The target is a DesA/ISL3 alpha bundle tail domain-containing protein from Paraburkholderia hospita, treated here as a 73-residue chain that may be one domain of a longer protein.

Target sequence: MDEPQRRQLPQIFANSQKLRTYIELRNELAAMWERSNASREQLLVQLQDWCHRAEQSGIKALQEFAMRLRRYA

The site considered here lies mostly on the target's helices. It combines greasy and aromatic side chains (Y22, L29, W33, L43, L62, F65, L69, Y72) with a strong positive element from R26, R40, R68 and R71. Acidic residues are scarce, with E34 and E64 the nearest. A binder therefore meets a surface that is nonpolar in places and positively charged in others. All structures and all binding outcomes described below are computed, not measured.

The binder is a nanobody of 124 residues, numbered sequentially along the chain rather than by an antibody scheme.

Starting design: DVQLVESGGGLVQPGGSLRLSCAYSGSISSILLMDWYRQAPGKERELVAGILLKKIFDADSTNYADSVKGRFTISRDSAKNTVYLQMNSLKPEDTAVYYCNAFILSRTDTGSYWGQGTQVTVSS

Predicted starting complex, target first:
């Protein structure tokens, strides 16, 4: 494993706040997909809020996904 | 990891139709959405259509570039692990290499996977 790959792994691991934020937002997104009782309007509000928090997270993967997800709102 | 294979491209006359397929395999439960992009010679790759693979609503959620609305339809067959792009009323400006893209958001893998591309040529 060359140095750039190793630095990415330690940076992710060393930044536990970003790792925690990523896990929380990903799990929250998964939970929205598992809910069968939410109305369409409730889900749209939850997705918009989720996208906003993902965009503010400083995590590039979440920011990119939020941008793509907004095309469906 | 995820593998994507496009097929269905070819040469067609203006006004004709083609159906593109994107078969996906591997860690498919991690795929959240799939898009079709296209890239014409000398141009940047552009979004054509997208579909959410995880249902949030009763029906599939899709979106389209303005230039293809009403002519192209994205759909899926979950039993076949395949996403389709039905292209009707084709125009010469639709000539491009078409790429399938899948976006993953899992504990160990994030980002985009791309297929190899399939050529669509609309010419008389």
């Amino acid at each position: 494993m060359d140095e750039p790959q190793r630095r990415q792994l330690p940076q992710i691991f060393a930044n536990s706040q970003k790792l925690r934020t990523y896990i929380e937002l990903r799990n929250e997104l998964a939970a929205m997909w598992e809910r069968s009782n939410a109305s369409r309007e409730q889900l749209l509000v939850q997705l918009q809020d989720w996208c906003h928090r993902a965009e503010q997270s400083g995590i590039k993967a979440l920011q990119e996904f939020a941008m793509r997800l907004r095309r469906y709102a | 990891d995820v593998q994507l294979v496009e097929s269905g491209g070819g040469l067609v006359q203006p006004g004709g139709s083609l159906r593109l397929s994107c078969a996906y395999s591997g860690s498919i439960s991690s795929i959240l959405l799939m898009d079709w992009y296209r890239q014409a010679p000398g141009k940047e790759r552009e979004l054509v259509a997208g579909i959410l693979l995880k249902k949030i609503f009763d029906a599939d959620s899709t979106n389209y570039a303005d230039s293809v609305k009403g002519r192209f339809t994205i759909s899926r067959d979950s039993a076949k692990n395949t996403v389709y792009l039905q292209m009707n009323s084709l125009k010469p400006e639709d000539t491009a290499v078409y790429y399938c893209n899948a976006f993953i958001l899992s504990r160990t893998d994030t980002g985009s996977y791309w297929g190899q591309g399939t050529q669509v040529t609309v010419s008389s």

In the starting model, CDR1 places L32 and L33 on the target's F65, while D35 forms salt bridges with R68 and R71 and a hydrogen bond to Y72. CDR2 covers the target's W33, L43, L44, L69 and Y72 through L52, K54, I56 and F57. CDR3 adds N101, F103, L105 and T110 around R68, F65, Y22 and L62. This design is the first incumbent, and each round is compared with the incumbent of the moment.

The first round tests F103G, in CDR3. For this variant the predicted binding affinity declines, and the starting design stays the incumbent. F103 rests on the target's E64, F65 and R68, whereas G103 only grazes F65 and R68. The binder also shifts: L105 trades Y22 and L62 for L29 and F65, and the backbone of R107 gains a hydrogen bond to R26, but L52 loses L69. Glycine has no side chain to bury, which probably accounts for much of the loss.

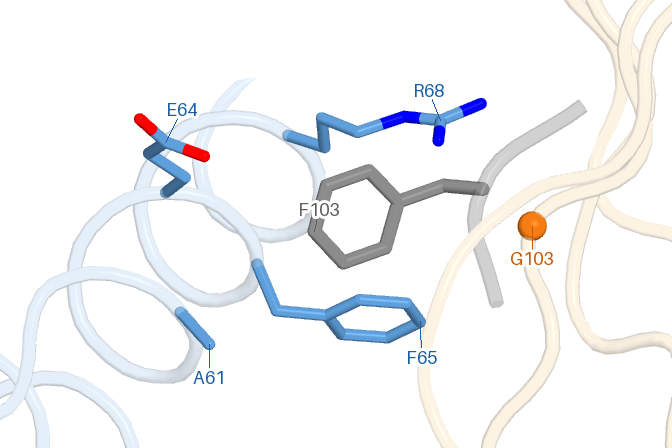
Close-up of F103G, with the old side chain in gray, the new one in orange and the target's A61, E64, F65 and R68 in blue. These views use one predicted model apiece and draw its polar contacts as dashes; the text counts only contacts that most of the models share.

The next round tests D35Y, in CDR1. Predicted affinity for the D35Y variant goes down sharply, and the incumbent is unchanged. D35 pairs with the target's R68 and R71 and hydrogen-bonds to Y72. With tyrosine in its place, the model no longer settles on a dependable arrangement, so no new contacts can be read. The likely reason is charge: tyrosine is neutral and cannot replace the aspartate's salt bridges to two arginines.

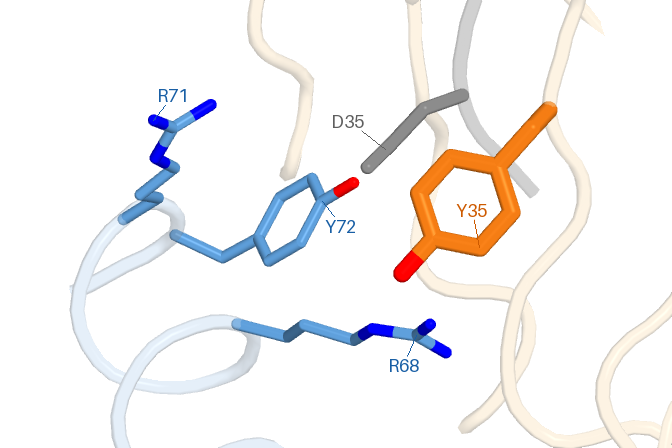
Close-up of D35Y with the target's R68, R71 and Y72.

The third round turns to CDR2 with K55Y. Its predicted consequence for complex formation with the target is a loss, and the incumbent stays. The backbone of K55 hydrogen-bonds to the target's W33, while Y55 makes only slight contact there. Elsewhere S61 gains packing on Y72 and N63 loses its hydrogen bond to the same residue. Because the bond at position 55 comes from the backbone, the side chain's part in this result is probably indirect.

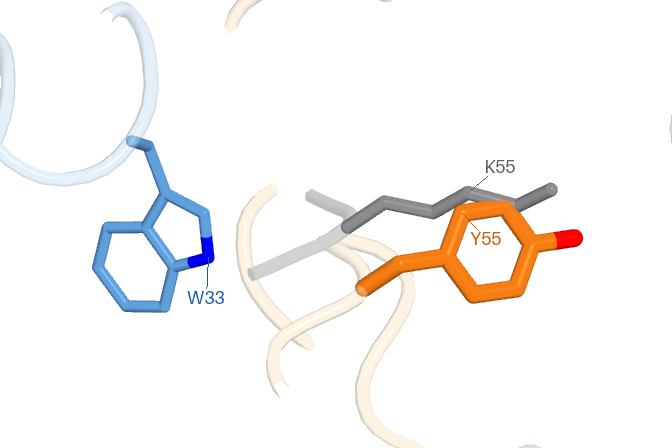
Close-up of K55Y with the target's W33.

Another round combines L52Y and K55I in CDR2 with R107S in CDR3. A quick pass on the trio predicts serious harm to binding, and the incumbent is kept. L52 packs on the target's L69 and Y72, K55 offers its backbone bond to W33, and R107 sits near R26, which carries the same charge. None of the three new side chains has a reliable modelled position. Removing R107 should ease a repulsion, yet any such benefit does not rescue the set. The three effects cannot be separated here.

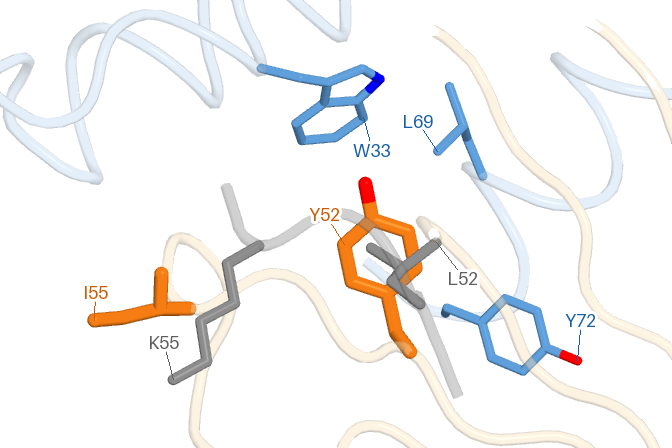
Close-up of L52Y and K55I with the target's W33, L69 and Y72.

The following round makes L52W alone. This variant is predicted to lose a great deal of affinity for the target, so L52 remains in the incumbent. The leucine lies against the target's L69 and Y72, and the tryptophan yields no trustworthy placement. Both residues are nonpolar enough for a greasy patch, so size is the more likely problem: the much larger ring may not fit where leucine does.

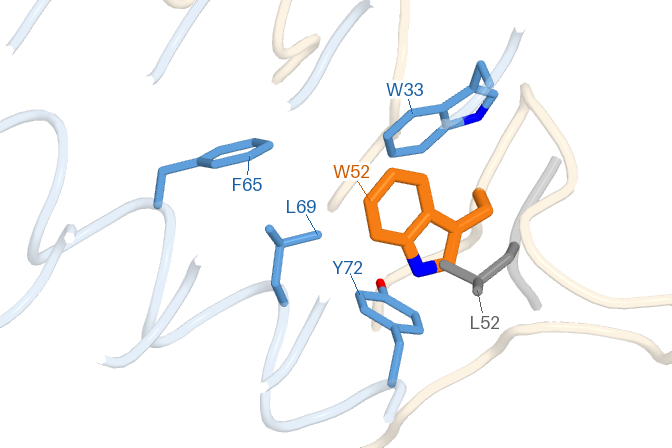
Close-up of L52W with the target's W33, F65, L69 and Y72.

In CDR3, the next replacement is L105D. For the L105D variant, the predicted binding affinity declines steeply, and the incumbent holds. L105 packs on the target's Y22, R26 and L62, and the model gives no dependable contacts for D105. An acid could in principle attract R26, but burying a charge beside nonpolar neighbors is costly, and that cost probably dominates.

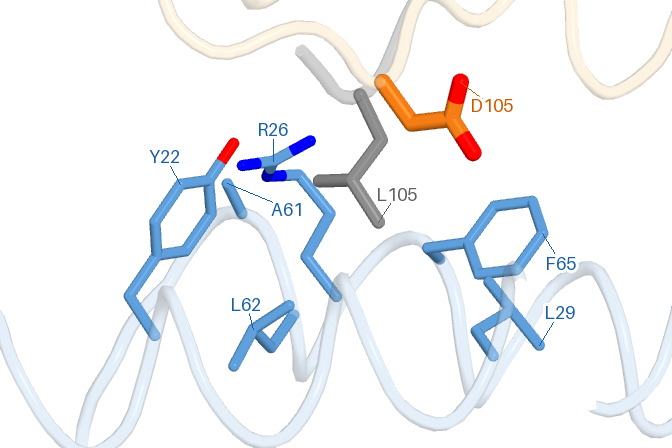
Close-up of L105D, the variant laid onto the earlier design's pose, with the target's Y22, R26, L29, A61, L62 and F65.

N101A follows, also in CDR3. Predicted affinity for the N101A variant goes down, and the incumbent is retained. N101 hydrogen-bonds to the target's R68, while A101 has no lasting contact with the target. D35 loses its salt bridge with R68 as well, L52 loses L69 and I56 loses L47. The gains, S61 on Y72, L105 on F65 and a hydrogen bond from T110 to Y22, do not make up for this. Alanine's side chain cannot hydrogen-bond, which plausibly starts the weakening around R68.

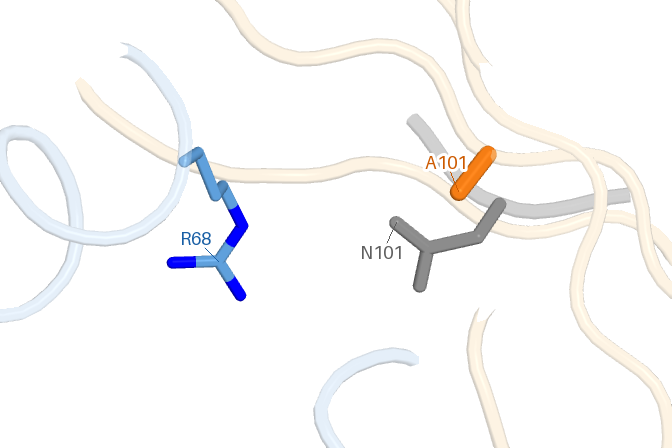
Close-up of N101A with the target's R68.

The next round tests L33Y, in CDR1. Its predicted consequence for complex formation is a loss, and L33 stays in the incumbent. L33 packs on the target's F65 and on R68. The tyrosine has no reliably modelled position, so the contacts do not explain the result.

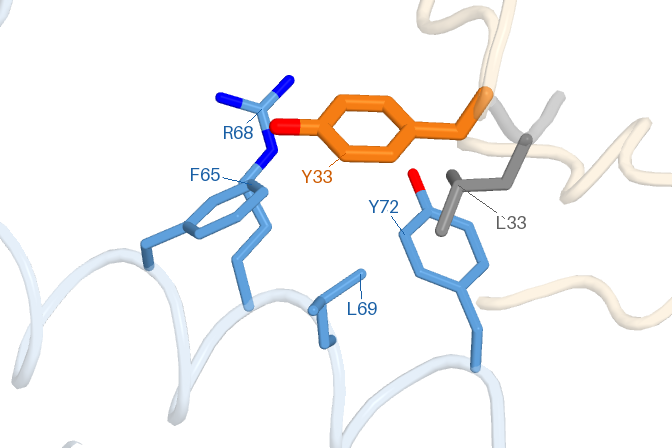
Close-up of L33Y with the target's F65, R68, L69 and Y72.

Position 35 returns with D35E. A quick pass predicts that this replacement helps binding, and the D35E design becomes the incumbent. E35 keeps the salt bridge with the target's R68 and the hydrogen bond to Y72, but gives up R71. Around it, L33 and S61 now pack on Y72 and L105 reaches F65, while I51 and N63 lose their hydrogen bonds to Y72. Glutamate keeps the negative charge on a slightly longer side chain, which may let the surrounding residues settle better.

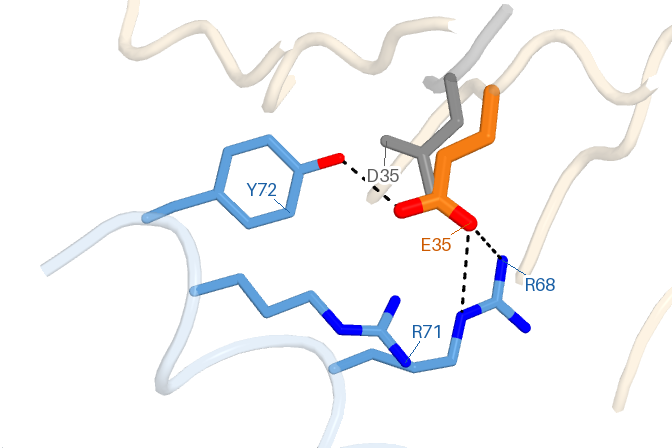
Close-up of D35E with the target's R68, R71 and Y72.

A combined round then brings L33W in CDR1 with F103N and S106E in CDR3. The triple variant is predicted to gain affinity for the target, and all three replacements are carried forward. The binder's W33 keeps F65, R68 and Y72 and adds L69. N103 still packs on F65, gives up E64 and gains a hydrogen bond to R68. The backbone of E106 bonds to Y22, as that of S106 does, and also to R26. The binder shifts, so that L32 reaches L29 and forms a backbone hydrogen bond to the target's W33, and E35 packs on Y72. In exchange, L52 loses L69 and I56 loses the target's W33 and L47. The larger aromatic surface of the binder's W33 may contribute, but no single replacement can be credited.

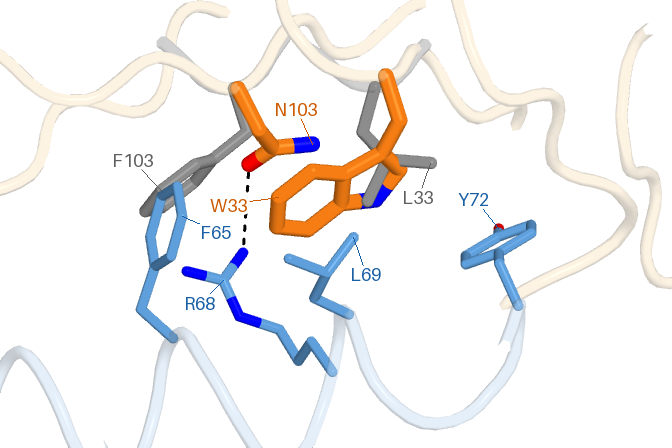
Close-up of L33W and F103N, the old binder laid onto the new pose, with the target's F65, R68, L69 and Y72.

Next come E35D in CDR1, L53I in CDR2 and T110I in CDR3, made together. For this variant the predicted binding affinity declines, and the incumbent keeps E35, L53 and T110. D35 forms a salt bridge with the target's R71 and keeps the hydrogen bond to Y72, but no longer packs on that ring. L53 only grazes the target's W33, and I53 has no steady contact. T110 packs on A61, L62 and F65, while I110 packs on R26, W50 and F65 and bonds to Y22 through its backbone. The binder shifts again. I51, K54 and I56 regain contacts with Y72 or W33, but L32 loses both L29 and its backbone bond to W33, and L52 loses W33. Those lost CDR1 and CDR2 contacts may outweigh the gains, though the three replacements cannot be told apart.

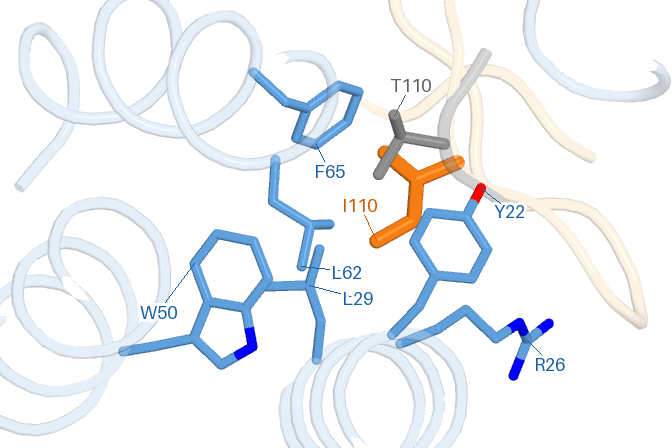
Close-up of T110I, the old binder laid onto the new pose, with the target's Y22, R26, L29, W50, L62 and F65.

In CDR2, I56Y is tested alone. Predicted affinity for the I56Y variant goes up, and it becomes the incumbent. I56 has no steady contact in the shifted binder, whereas Y56 packs on the target's S36. Its neighbor K55 gains a backbone-to-backbone hydrogen bond with W33 and packs on E34. The larger tyrosine probably reaches target surface that isoleucine leaves uncovered.

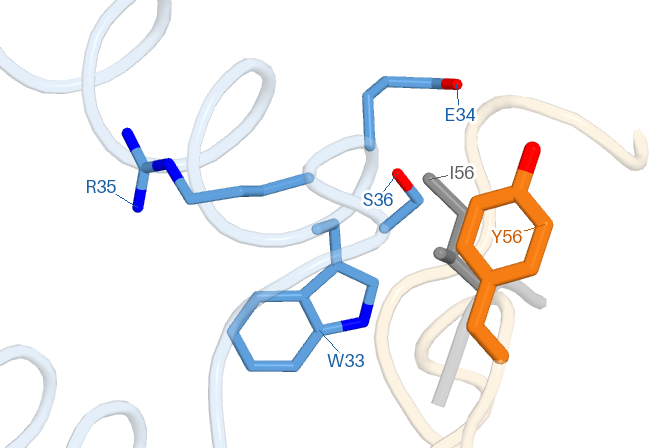
Close-up of I56Y with the target's W33, E34, R35 and S36.

M34Y, in CDR1, comes next. Its predicted consequence for complex formation is a loss, and M34 is kept. Both the methionine and the tyrosine only graze the target's Y72, and no other contact is seen to change. The interface therefore does not explain the decline.

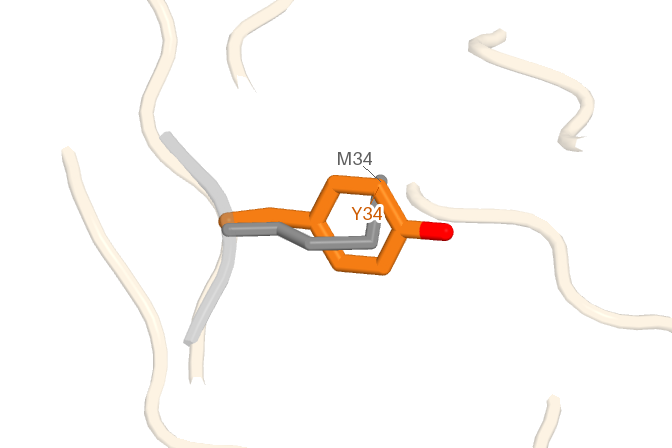
Close-up of M34Y, where no target residue is close enough to be drawn.

Position 105 is revisited with L105W. A quick pass predicts heavy damage to binding, and L105 remains. On its own contacts the tryptophan looks adequate: it keeps the leucine's packing on the target's Y22, R26, L29, W50 and F65 and adds L62. The losses lie elsewhere, as K55 drops its backbone bond with W33, N103 its packing on F65 and E106 its backbone bond to Y22. The extra bulk probably disturbs the neighboring contacts more than it helps locally.

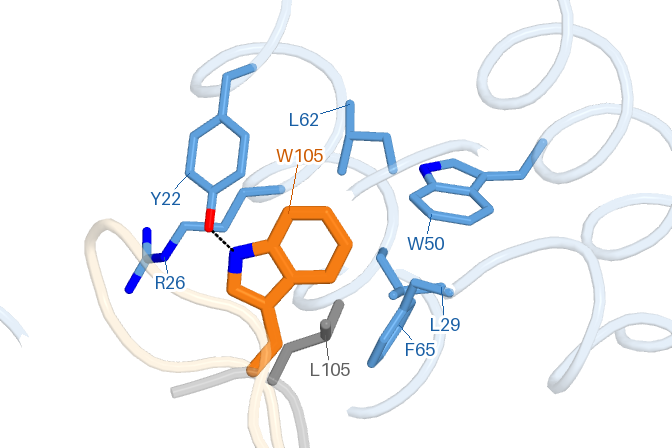
Close-up of L105W with the target's Y22, R26, L29, W50, L62 and F65.

The next round joins L32Y in CDR1 with G50T and I51Y in CDR2. This variant is predicted to lose affinity by a wide margin, and the incumbent is unchanged. L32 packs on the target's L29, W33 and F65 and bonds to W33 through its backbone, while G50 and I51 only brush Y72. None of the replacements gets a dependable placement. All three add size, so crowding is a reasonable suspicion, but the harm cannot be assigned to one of them.

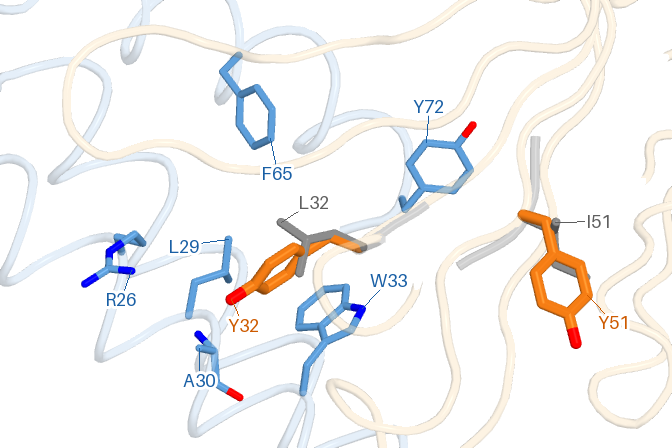
Close-up of L32Y and I51Y, the variant laid onto the earlier design's pose, with the target's R26, L29, A30, W33, F65 and Y72.

L32I tests the same CDR1 position alone. The L32I variant is predicted to gain affinity for the target, and it replaces the incumbent. I32 keeps the packing on L29, W33 and F65 and the backbone bond to W33, and adds L69. Y37 gains a hydrogen bond to R68, while N103 loses its packing on F65 and L105 loses W50. Isoleucine is as nonpolar as leucine and similar in size but differently branched, which may suit this greasy pocket slightly better.

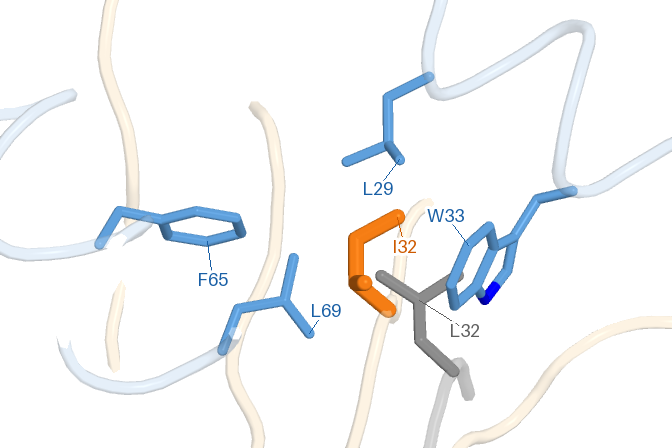
Close-up of L32I with the target's L29, W33, F65 and L69.

This last variant is the overall best. It carries L32I, L33W, D35E, I56Y, F103N and S106E, and is predicted to bind far better than the starting design.

Final design: DVQLVESGGGLVQPGGSLRLSCAYSGSISSIIWMEWYRQAPGKERELVAGILLKKYFDADSTNYADSVKGRFTISRDSAKNTVYLQMNSLKPEDTAVYYCNANILERTDTGSYWGQGTQVTVSS

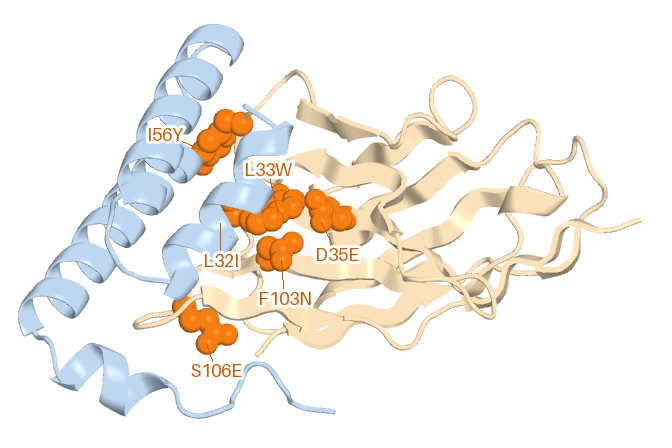
The whole final complex, with the target in pale blue, the binder in pale orange and the side chains that differ from the start as orange spheres.

For this target, the predictions favor a binder whose CDR1 carries both grease and a negative charge. Position 32 wants a compact nonpolar side chain against L29, W33, F65 and L69. Position 35 wants an acid facing R68, R71 and Y72: glutamate is preferred to aspartate in the one direct comparison, and neutral tyrosine fares very badly. At position 33, tryptophan appears only within a successful trio, so its own value is likely but unproven, and tyrosine does poorly in an earlier background.

In CDR2, leucine at 52 is best left alone, since tryptophan fails there and tyrosine fails in company. Lysine at 55 also merits keeping; in the final model it pairs with E34, one of the few acids nearby. Tyrosine at 56 is favored over isoleucine.

In CDR3, leucine at 105 is the clearest requirement, as both a charged and a much larger replacement are predicted to be strongly harmful. Asparagine at 101 supplies a useful hydrogen bond to R68. At 103, glycine gives up too much, while asparagine is acceptable within the successful trio. Things to avoid are losing the negative charge opposite the arginines, burying a charge among the nonpolar residues, and adding bulk where leucine already fits.